Client: The target is the chemoreceptor glutamine deamidase CheD from Massilia cavernae: MAATLLRVATGELRIGRGQEVLSALLGSCVGVGMLWPEGGCCGLAHCLLPESPEPGTRMGARYVNHAVPSLLAMMGVRAQDRHQVQVILAGGARMLGRSGISSAIGQLNIDAAHKALAAHGLVLAHIEAGGRRGRTLSVDCARRSYEVRPISTEFDHART

The starting minibinder is: MSRRERRREREFLREYLTELRRTAELLEELAKRAGGDERRLVLELYRDVKEDFAFLKRLVRRSR

Computed backbone of the complex, before any changes:
Amino acid sequence: MAATLLRVATGELRIGRGQEVLSALLGSCVGVGMLWPEGGCCGLAHCLLPESPEPGTRMGARYVNHAVPSLLAMMGVRAQDRHQVQVILAGGARMLGRSGISSAIGQLNIDAAHKALAAHGLVLAHIEAGGRRGRTLSVDCARRSYEVRPISTEFDHART
Amino acid sequence: MSRRERRREREFLREYLTELRRTAELLEELAKRAGGDERRLVLELYRDVKEDFAFLKRLVRRSR
Repeated sequence: MAATLLRVATGELRIGRGQEVLSALLGSCVGVGMLWPEGGCCGLAHCLLPESPEPGTRMGARYVNHAVPSLLAMMGVRAQDRHQVQVILAGGARMLGRSGISSAIGQLNIDAAHKALAAHGLVLAHIEAGGRRGRTLSVDCARRSYEVRPISTEFDHART
Repeated sequence: MSRRERRREREFLREYLTELRRTAELLEELAKRAGGDERRLVLELYRDVKEDFAFLKRLVRRSR
């Protein structure tokens, strides 16, 4: 069977099954990938911002603190099943090397991800985050595997 | 770096440029609903993302 590639855009999340491969291009955004072999599915959230300051917002991937519980809910992971979930964290790079809030957001997203995973009793299987290189995270549902592929180029532009 | 690696990097950068545009749109939308310190943070990030987009757009056009 041929694999079906599903791109997960900024602020989106997707659940994959069967021959689906979930993929996200990550700069300062973080990707939270989940493999749950016992439940027959995987997930990937492409998060833009660290934590939502607004109360009441629960579902979605724009904020890291909402994305983690959203993935669990959409995958059907119950509290007793959480130990079966393999979590992958990638992205959060400082690609362009500028000073300013956009250069710091990557680390803030990484920090928010650690906090959210701990709050939901999840343990990281793999992390490739930070640094200066952009990355692609792929989560292969059928193979029960993941790949993080950094680009070779670091940008030298330290603007302003 | 091989030709295949250069091609992959150019493709990544073009896709990332599209993601930056989408990011600016999402931040603009969030700013309409945000207030106080959240709005300030969102607007600062929006400005930075637009600057990143403009810089990267020039870079991608030069690396044919």

Consultant: The structures and binding effects discussed here, however plausible, are computed rather than measured.

Client: My colleague thinks E38->H weakens binding. Is that true?

Consultant: No, it is predicted to bind much more strongly. On the binder's second helix, histidine keeps glutamate's contact with target P53 and hydrogen bond to Y63, and also rests against Y63. Its ring probably suits that aromatic neighbour. This becomes the working design.

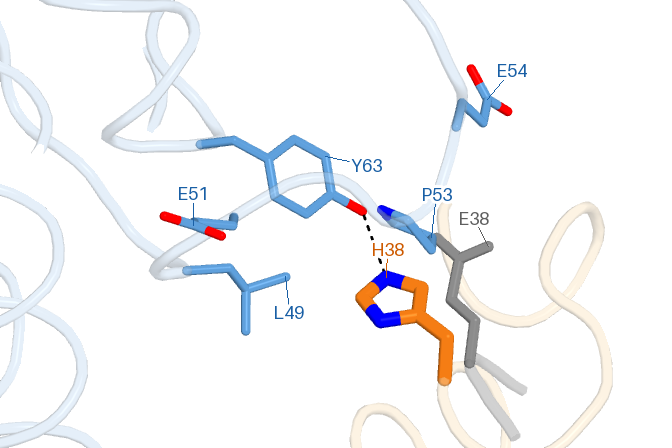
E38->H near target P53 and Y63, with the old side chain gray, the new one orange and target residues blue. Each close-up shows one of several predicted models, with close polar atoms joined by dashes; a bond that most other predictions lack is treated as absent in the text.

Client: How is binding affected by E9->Y/F12->N/L59->E?

Consultant: Negatively, by prediction. Binder F12 lies against target L25, G134, R135 and I151, where asparagine finds no lasting contact. Y9 loses glutamate's hydrogen bonds to target T153, E59 only grazes F155, and the binder shifts. Any of the three could be responsible.

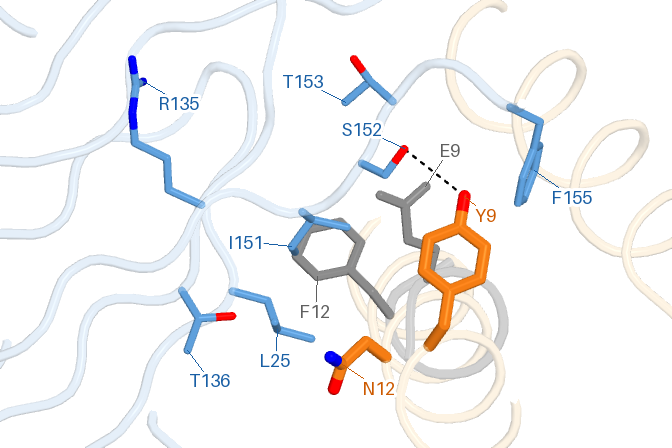
E9->Y/F12->N beside target L25, R135, I151 and T153.

Client: Would you expect L56->A to destabilise the complex?

Consultant: Yes, that is the prediction. Leucine on the second helix leans on target F155, which alanine hardly reaches. The ring seems to want a larger nonpolar partner.

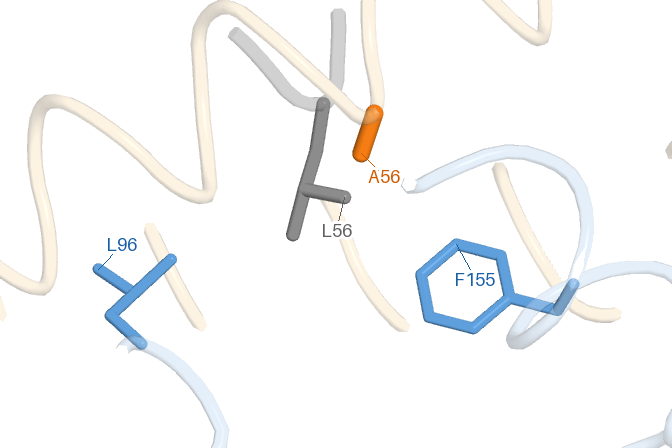
L56->A near target L96 and F155.

Client: Is E15->Y/F55->E/L56->M predicted to bind more strongly?

Consultant: No, more weakly. Y15 still touches target R7 but gives up the salt bridge, and M56 preserves the contact with F155. E55 largely loses phenylalanine's hold on target L96, plausibly because a charge suits that greasy surface poorly, though no substitution is isolated.

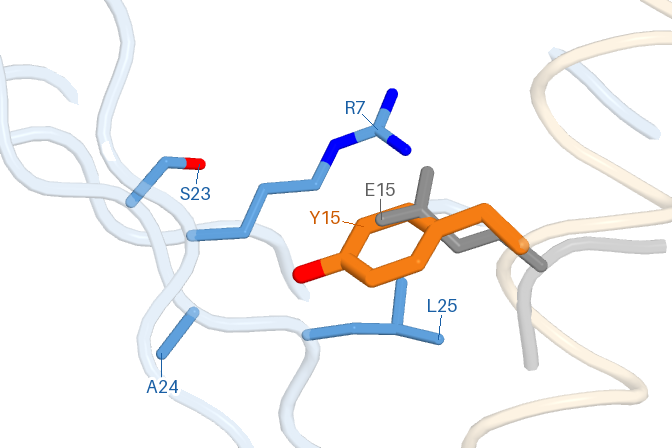
E15->Y beside target R7 and L25.

Client: I'm thinking about L56->D/L59->I. Worth it?

Consultant: Probably not; binding is predicted to fall. Both leucines touch target F155. I59 still does, but D56 trades that contact for a salt bridge with target R159, and binder E9 loses its hydrogen bonds to T153. The new charge pair apparently fails to compensate.

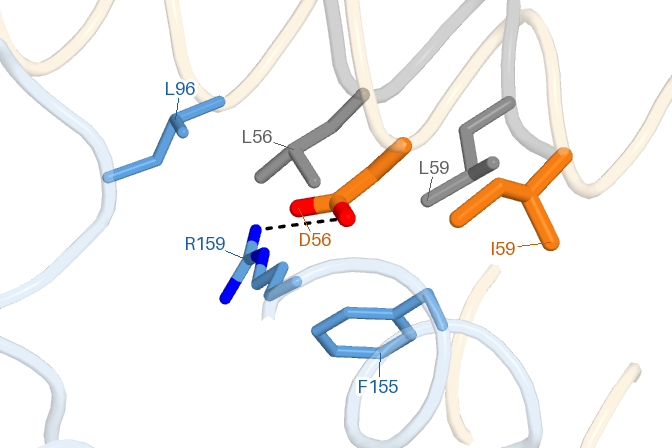
L56->D/L59->I near target F155 and R159.

Client: Is my colleague right that F55->Y binds more poorly?

Consultant: No, predicted binding is comparable. Tyrosine stays against target L96, exchanges R159 for H157 and hydrogen-bonds to the backbone of D156. Either ring seems adequate, and the working design keeps phenylalanine.

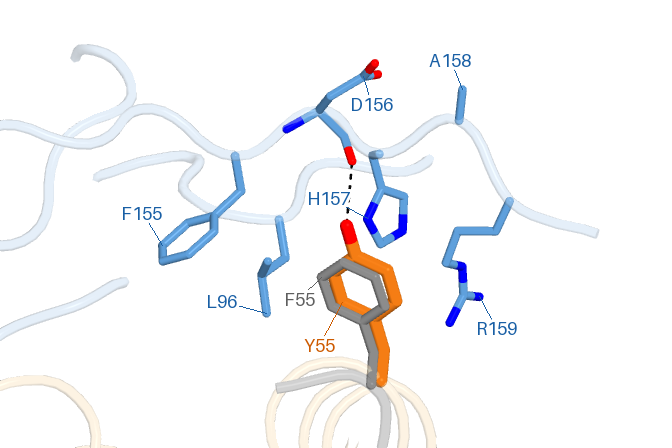
F55->Y with target L96, D156, H157 and R159.

Client: What does V42->A/F55->I do to binding?

Consultant: It lowers predicted binding sharply. Binder 42 loses a marginal contact with target L49, and I55 merely brushes L96, perhaps lacking the ring's reach. On the first helix, R22 also loses its salt bridge to target E12. The blame can't be divided.

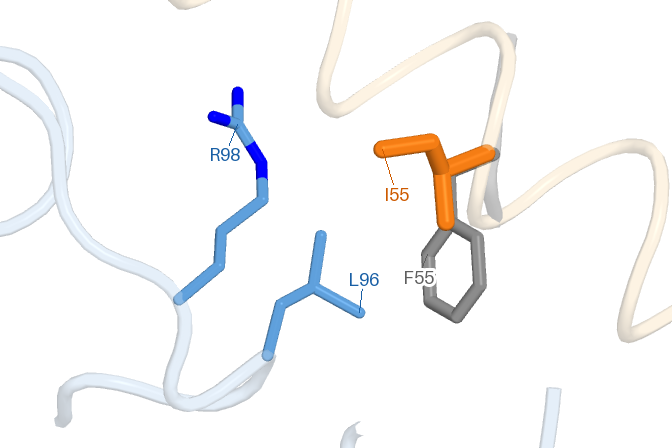
F55->I near target L96 and R98, with the old binder superimposed on the new pose.

Client: Would F12->Y/Y16->E/D52->N destabilise the complex?

Consultant: Yes, severely, in the prediction. Y12 retains only a trace of phenylalanine's contacts, E16 loses tyrosine's fit against target G27 and M95, and N52 drops the salt bridge to target R98. Adding polarity at both first-helix rings may disrupt a largely nonpolar fit.

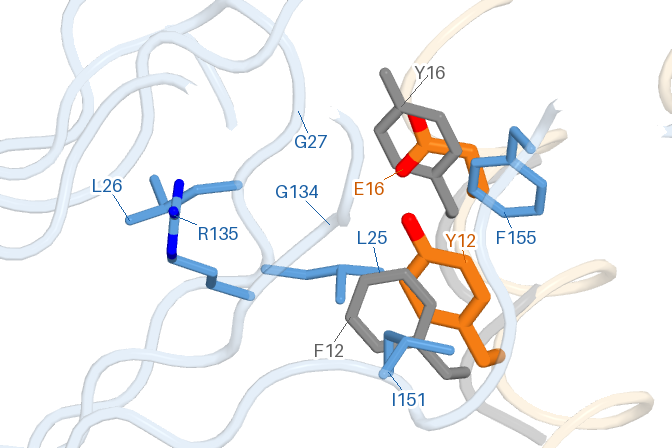
F12->Y/Y16->E near target L25, G27, R135 and I151.

Client: Is E15->R/T23->Q predicted to bind more strongly?

Consultant: Yes, it is. Q23 replaces threonine's hydrogen bond to target T10 with packing against T10 and L48. R15 lies along target R7 and L25, although a salt bridge becomes a meeting of like charges. Added surface contact may outweigh that repulsion. Both substitutions join the working design.

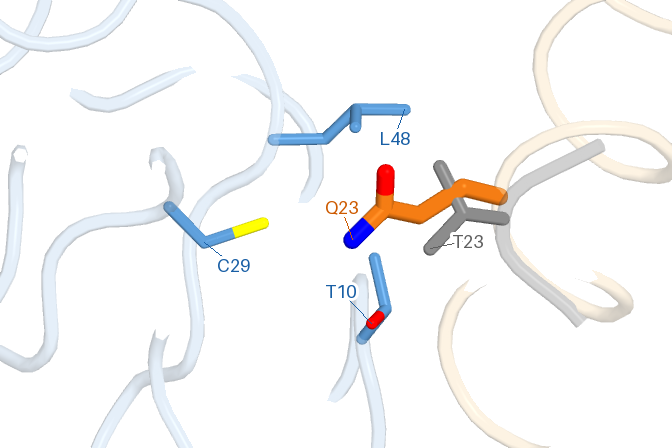
T23->Q with target T10, C29 and L48.

Client: Is D52->N worth making alone?

Consultant: Not for binding; little change is expected. Asparagine on the second helix keeps the contact with target L96 but loses the salt bridge to R98, which therefore looks dispensable. D52 stays.

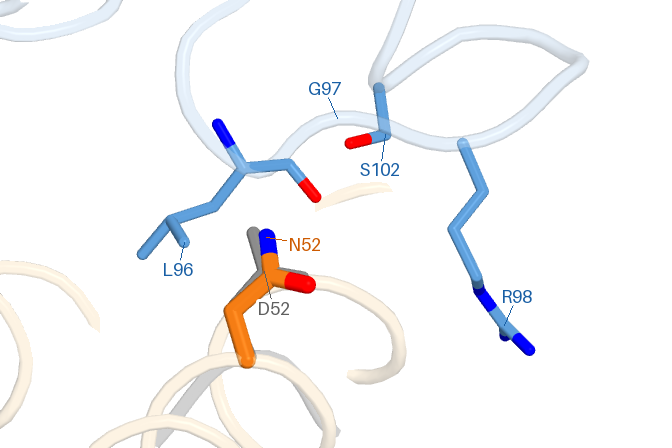
D52->N beside target L96 and R98.

Client: My colleague suspects L45->P binds more poorly. Do you agree?

Consultant: Yes, far more poorly, by prediction. Leucine meets I101, S102 and I105 on a target helix, while proline reaches only I105. Proline also lacks a backbone NH and may distort the binder's second helix, which would fit neighbouring L41 and D48 losing contacts.

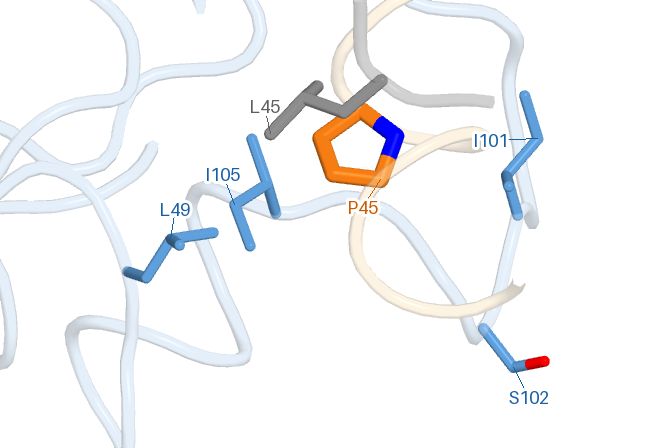
L45->P facing target I101, S102 and I105.

Client: How does D48->H/D52->N affect binding?

Consultant: The predicted loss is large. Binder D48 hydrogen-bonds to both backbone and side chain of target S102; histidine touches it but makes neither bond. N52 again loses the R98 salt bridge, but that was harmless alone, so H48 is the likely cause.

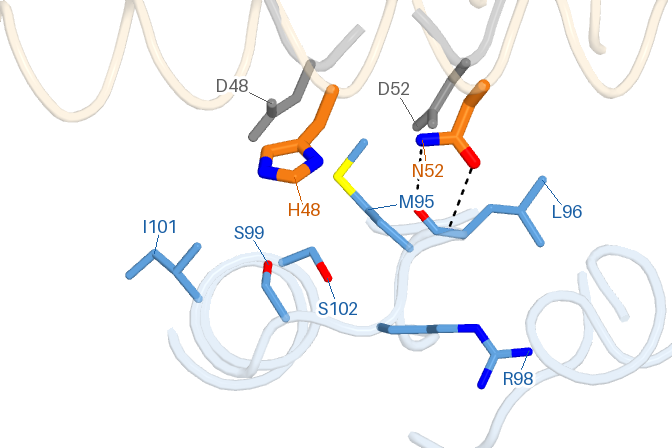
D48->H/D52->N near target L96, R98 and S102.

Client: Would you expect L26->M/L30->Q/F55->W to destabilise the complex?

Consultant: Yes, the modelled complex is much less stable. M26 adds contact with target R62, previously peripheral position 30 hydrogen-bonds to it, and W55 extends beyond L96 to D156, H157 and T160. Binder D48 loses its bond to the S102 backbone, but the contacts don't explain so large a drop.

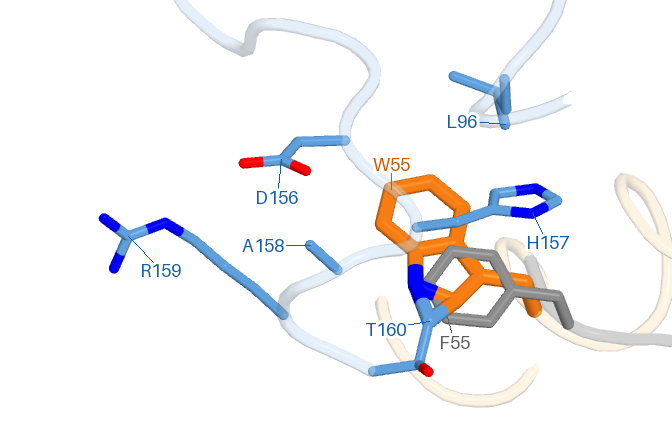
F55->W with target L96, D156, H157 and T160.

Client: Is F12->I/L26->M/L41->Y predicted to bind more strongly?

Consultant: No, far more weakly. Of phenylalanine's partners, I12 keeps only target I151. Y41 leaves target I101 for L108, while M26 again reaches R62. Disturbing nonpolar anchors on both helices is a plausible cause.

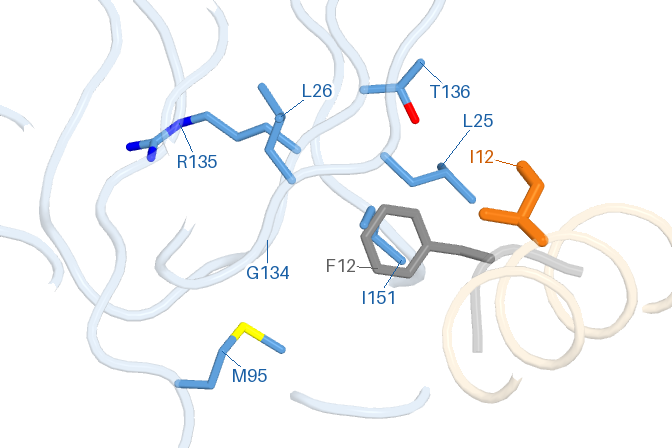
F12->I near target L25, M95, R135 and I151.

Client: I'm considering L13->F/L26->I/K32->E. Worth it?

Consultant: Probably, yes; a gain is predicted. Leucine at 13 touches only target F155, whereas phenylalanine also covers I151 and T153. I26 keeps target T10 and L48 and adds R62. Position 32 makes no lasting contact either way. Broader packing may explain the gain, and all three enter the working design together.

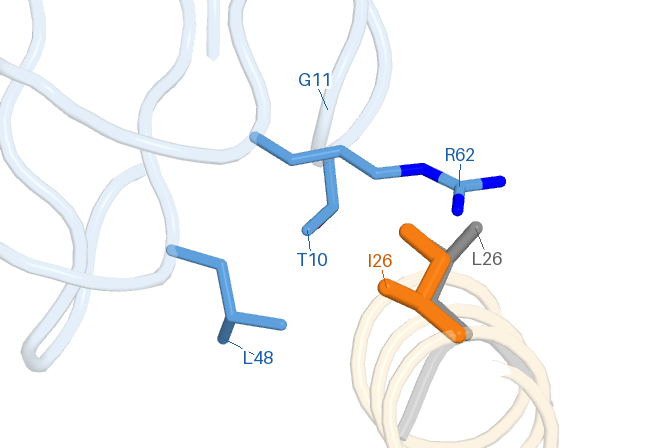
L26->I beside target T10, L48 and R62.

Client: My colleague expects Y16->F/L20->F/D52->N to bind more poorly. True?

Consultant: Yes, the prediction agrees. F16 keeps target G27 and M95 but exchanges L96 for L25 and L26. F20 now presses on L96, and N52 bonds to its backbone. Binder E9 loses contacts with target I151 and S152. Since N52 was neutral earlier, I suspect the new rings reseat the first helix.

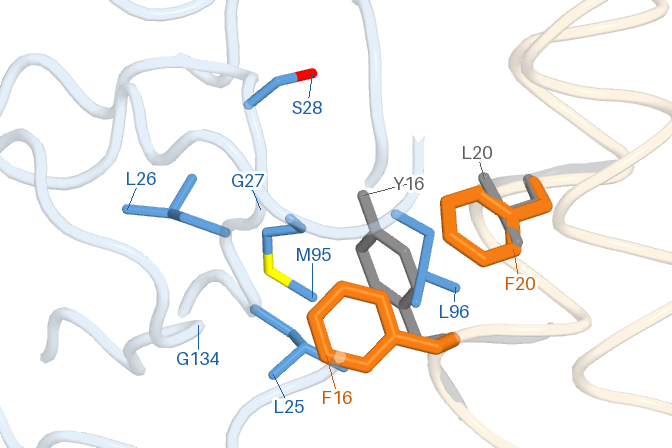
Y16->F/L20->F near target L25, G27, M95 and L96.

Client: How is binding affected by E19->Y/D48->S?

Consultant: It is predicted to weaken. Y19 lies against target A9, L25 and H46 but forfeits glutamate's hydrogen bonds to T10. S48 still bonds to the side chain of target S102, though not its backbone. Both acidic residues probably provide anchoring that these replacements can't match.

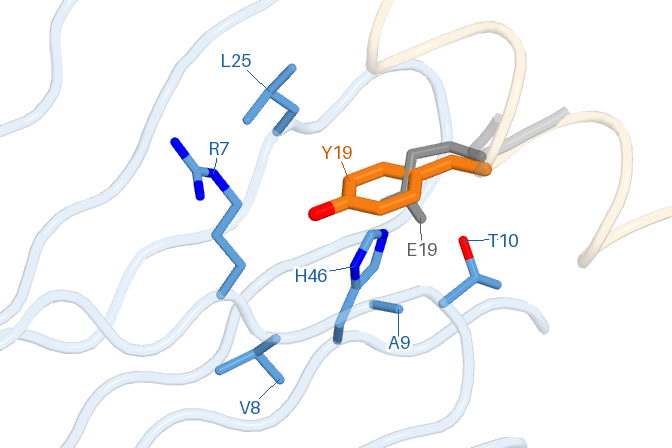
E19->Y near target A9, T10, L25 and H46.

Client: Which design is best overall?

Consultant: The one carrying L13->F/E15->R/T23->Q/L26->I/K32->E/E38->H, predicted to bind far more strongly than the start: MSRRERRREREFFRRYLTELRRQAEILEELAERAGGDHRRLVLELYRDVKEDFAFLKRLVRRSR

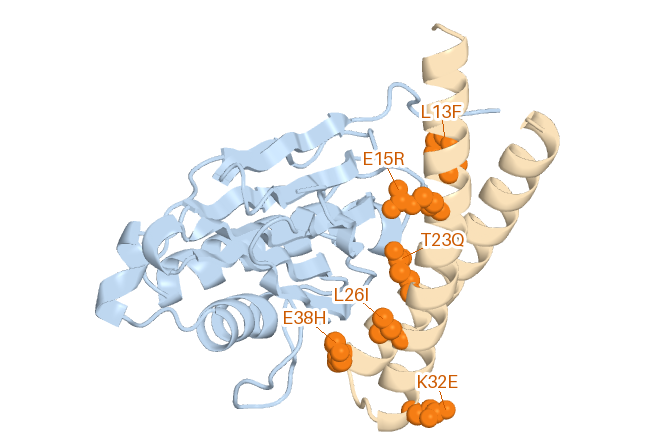
The final complex, with the target pale blue, the binder pale orange and side chains that differ from the start as orange spheres.

Client: So what does this target want from a binder?

Consultant: The predictions favor broad nonpolar packing held by a few hydrogen bonds. On the first helix, that means aromatic F12, F13 and Y16 over the target surface around L25, M95, I151 and F155, with Q23 and I26 against target T10 and L48. On the second, they favor H38 beside target Y63, leucines at 41 and 45 against the helix bearing I101, phenylalanine or tyrosine at 55 on L96, and leucines at 56 and 59 near F155. Binder E9, E19 and D48 supply hydrogen bonds to target T153, T10 and S102 respectively.

The salt bridges to target R7 and R98 appear optional. The predictions disfavor proline at 45, shrinking L56 and, judging from combined substitutions, replacing F12 or D48 or putting acidic residues at 16, 55, 56 or 59. Extra contacts alone do not ensure stronger predicted binding.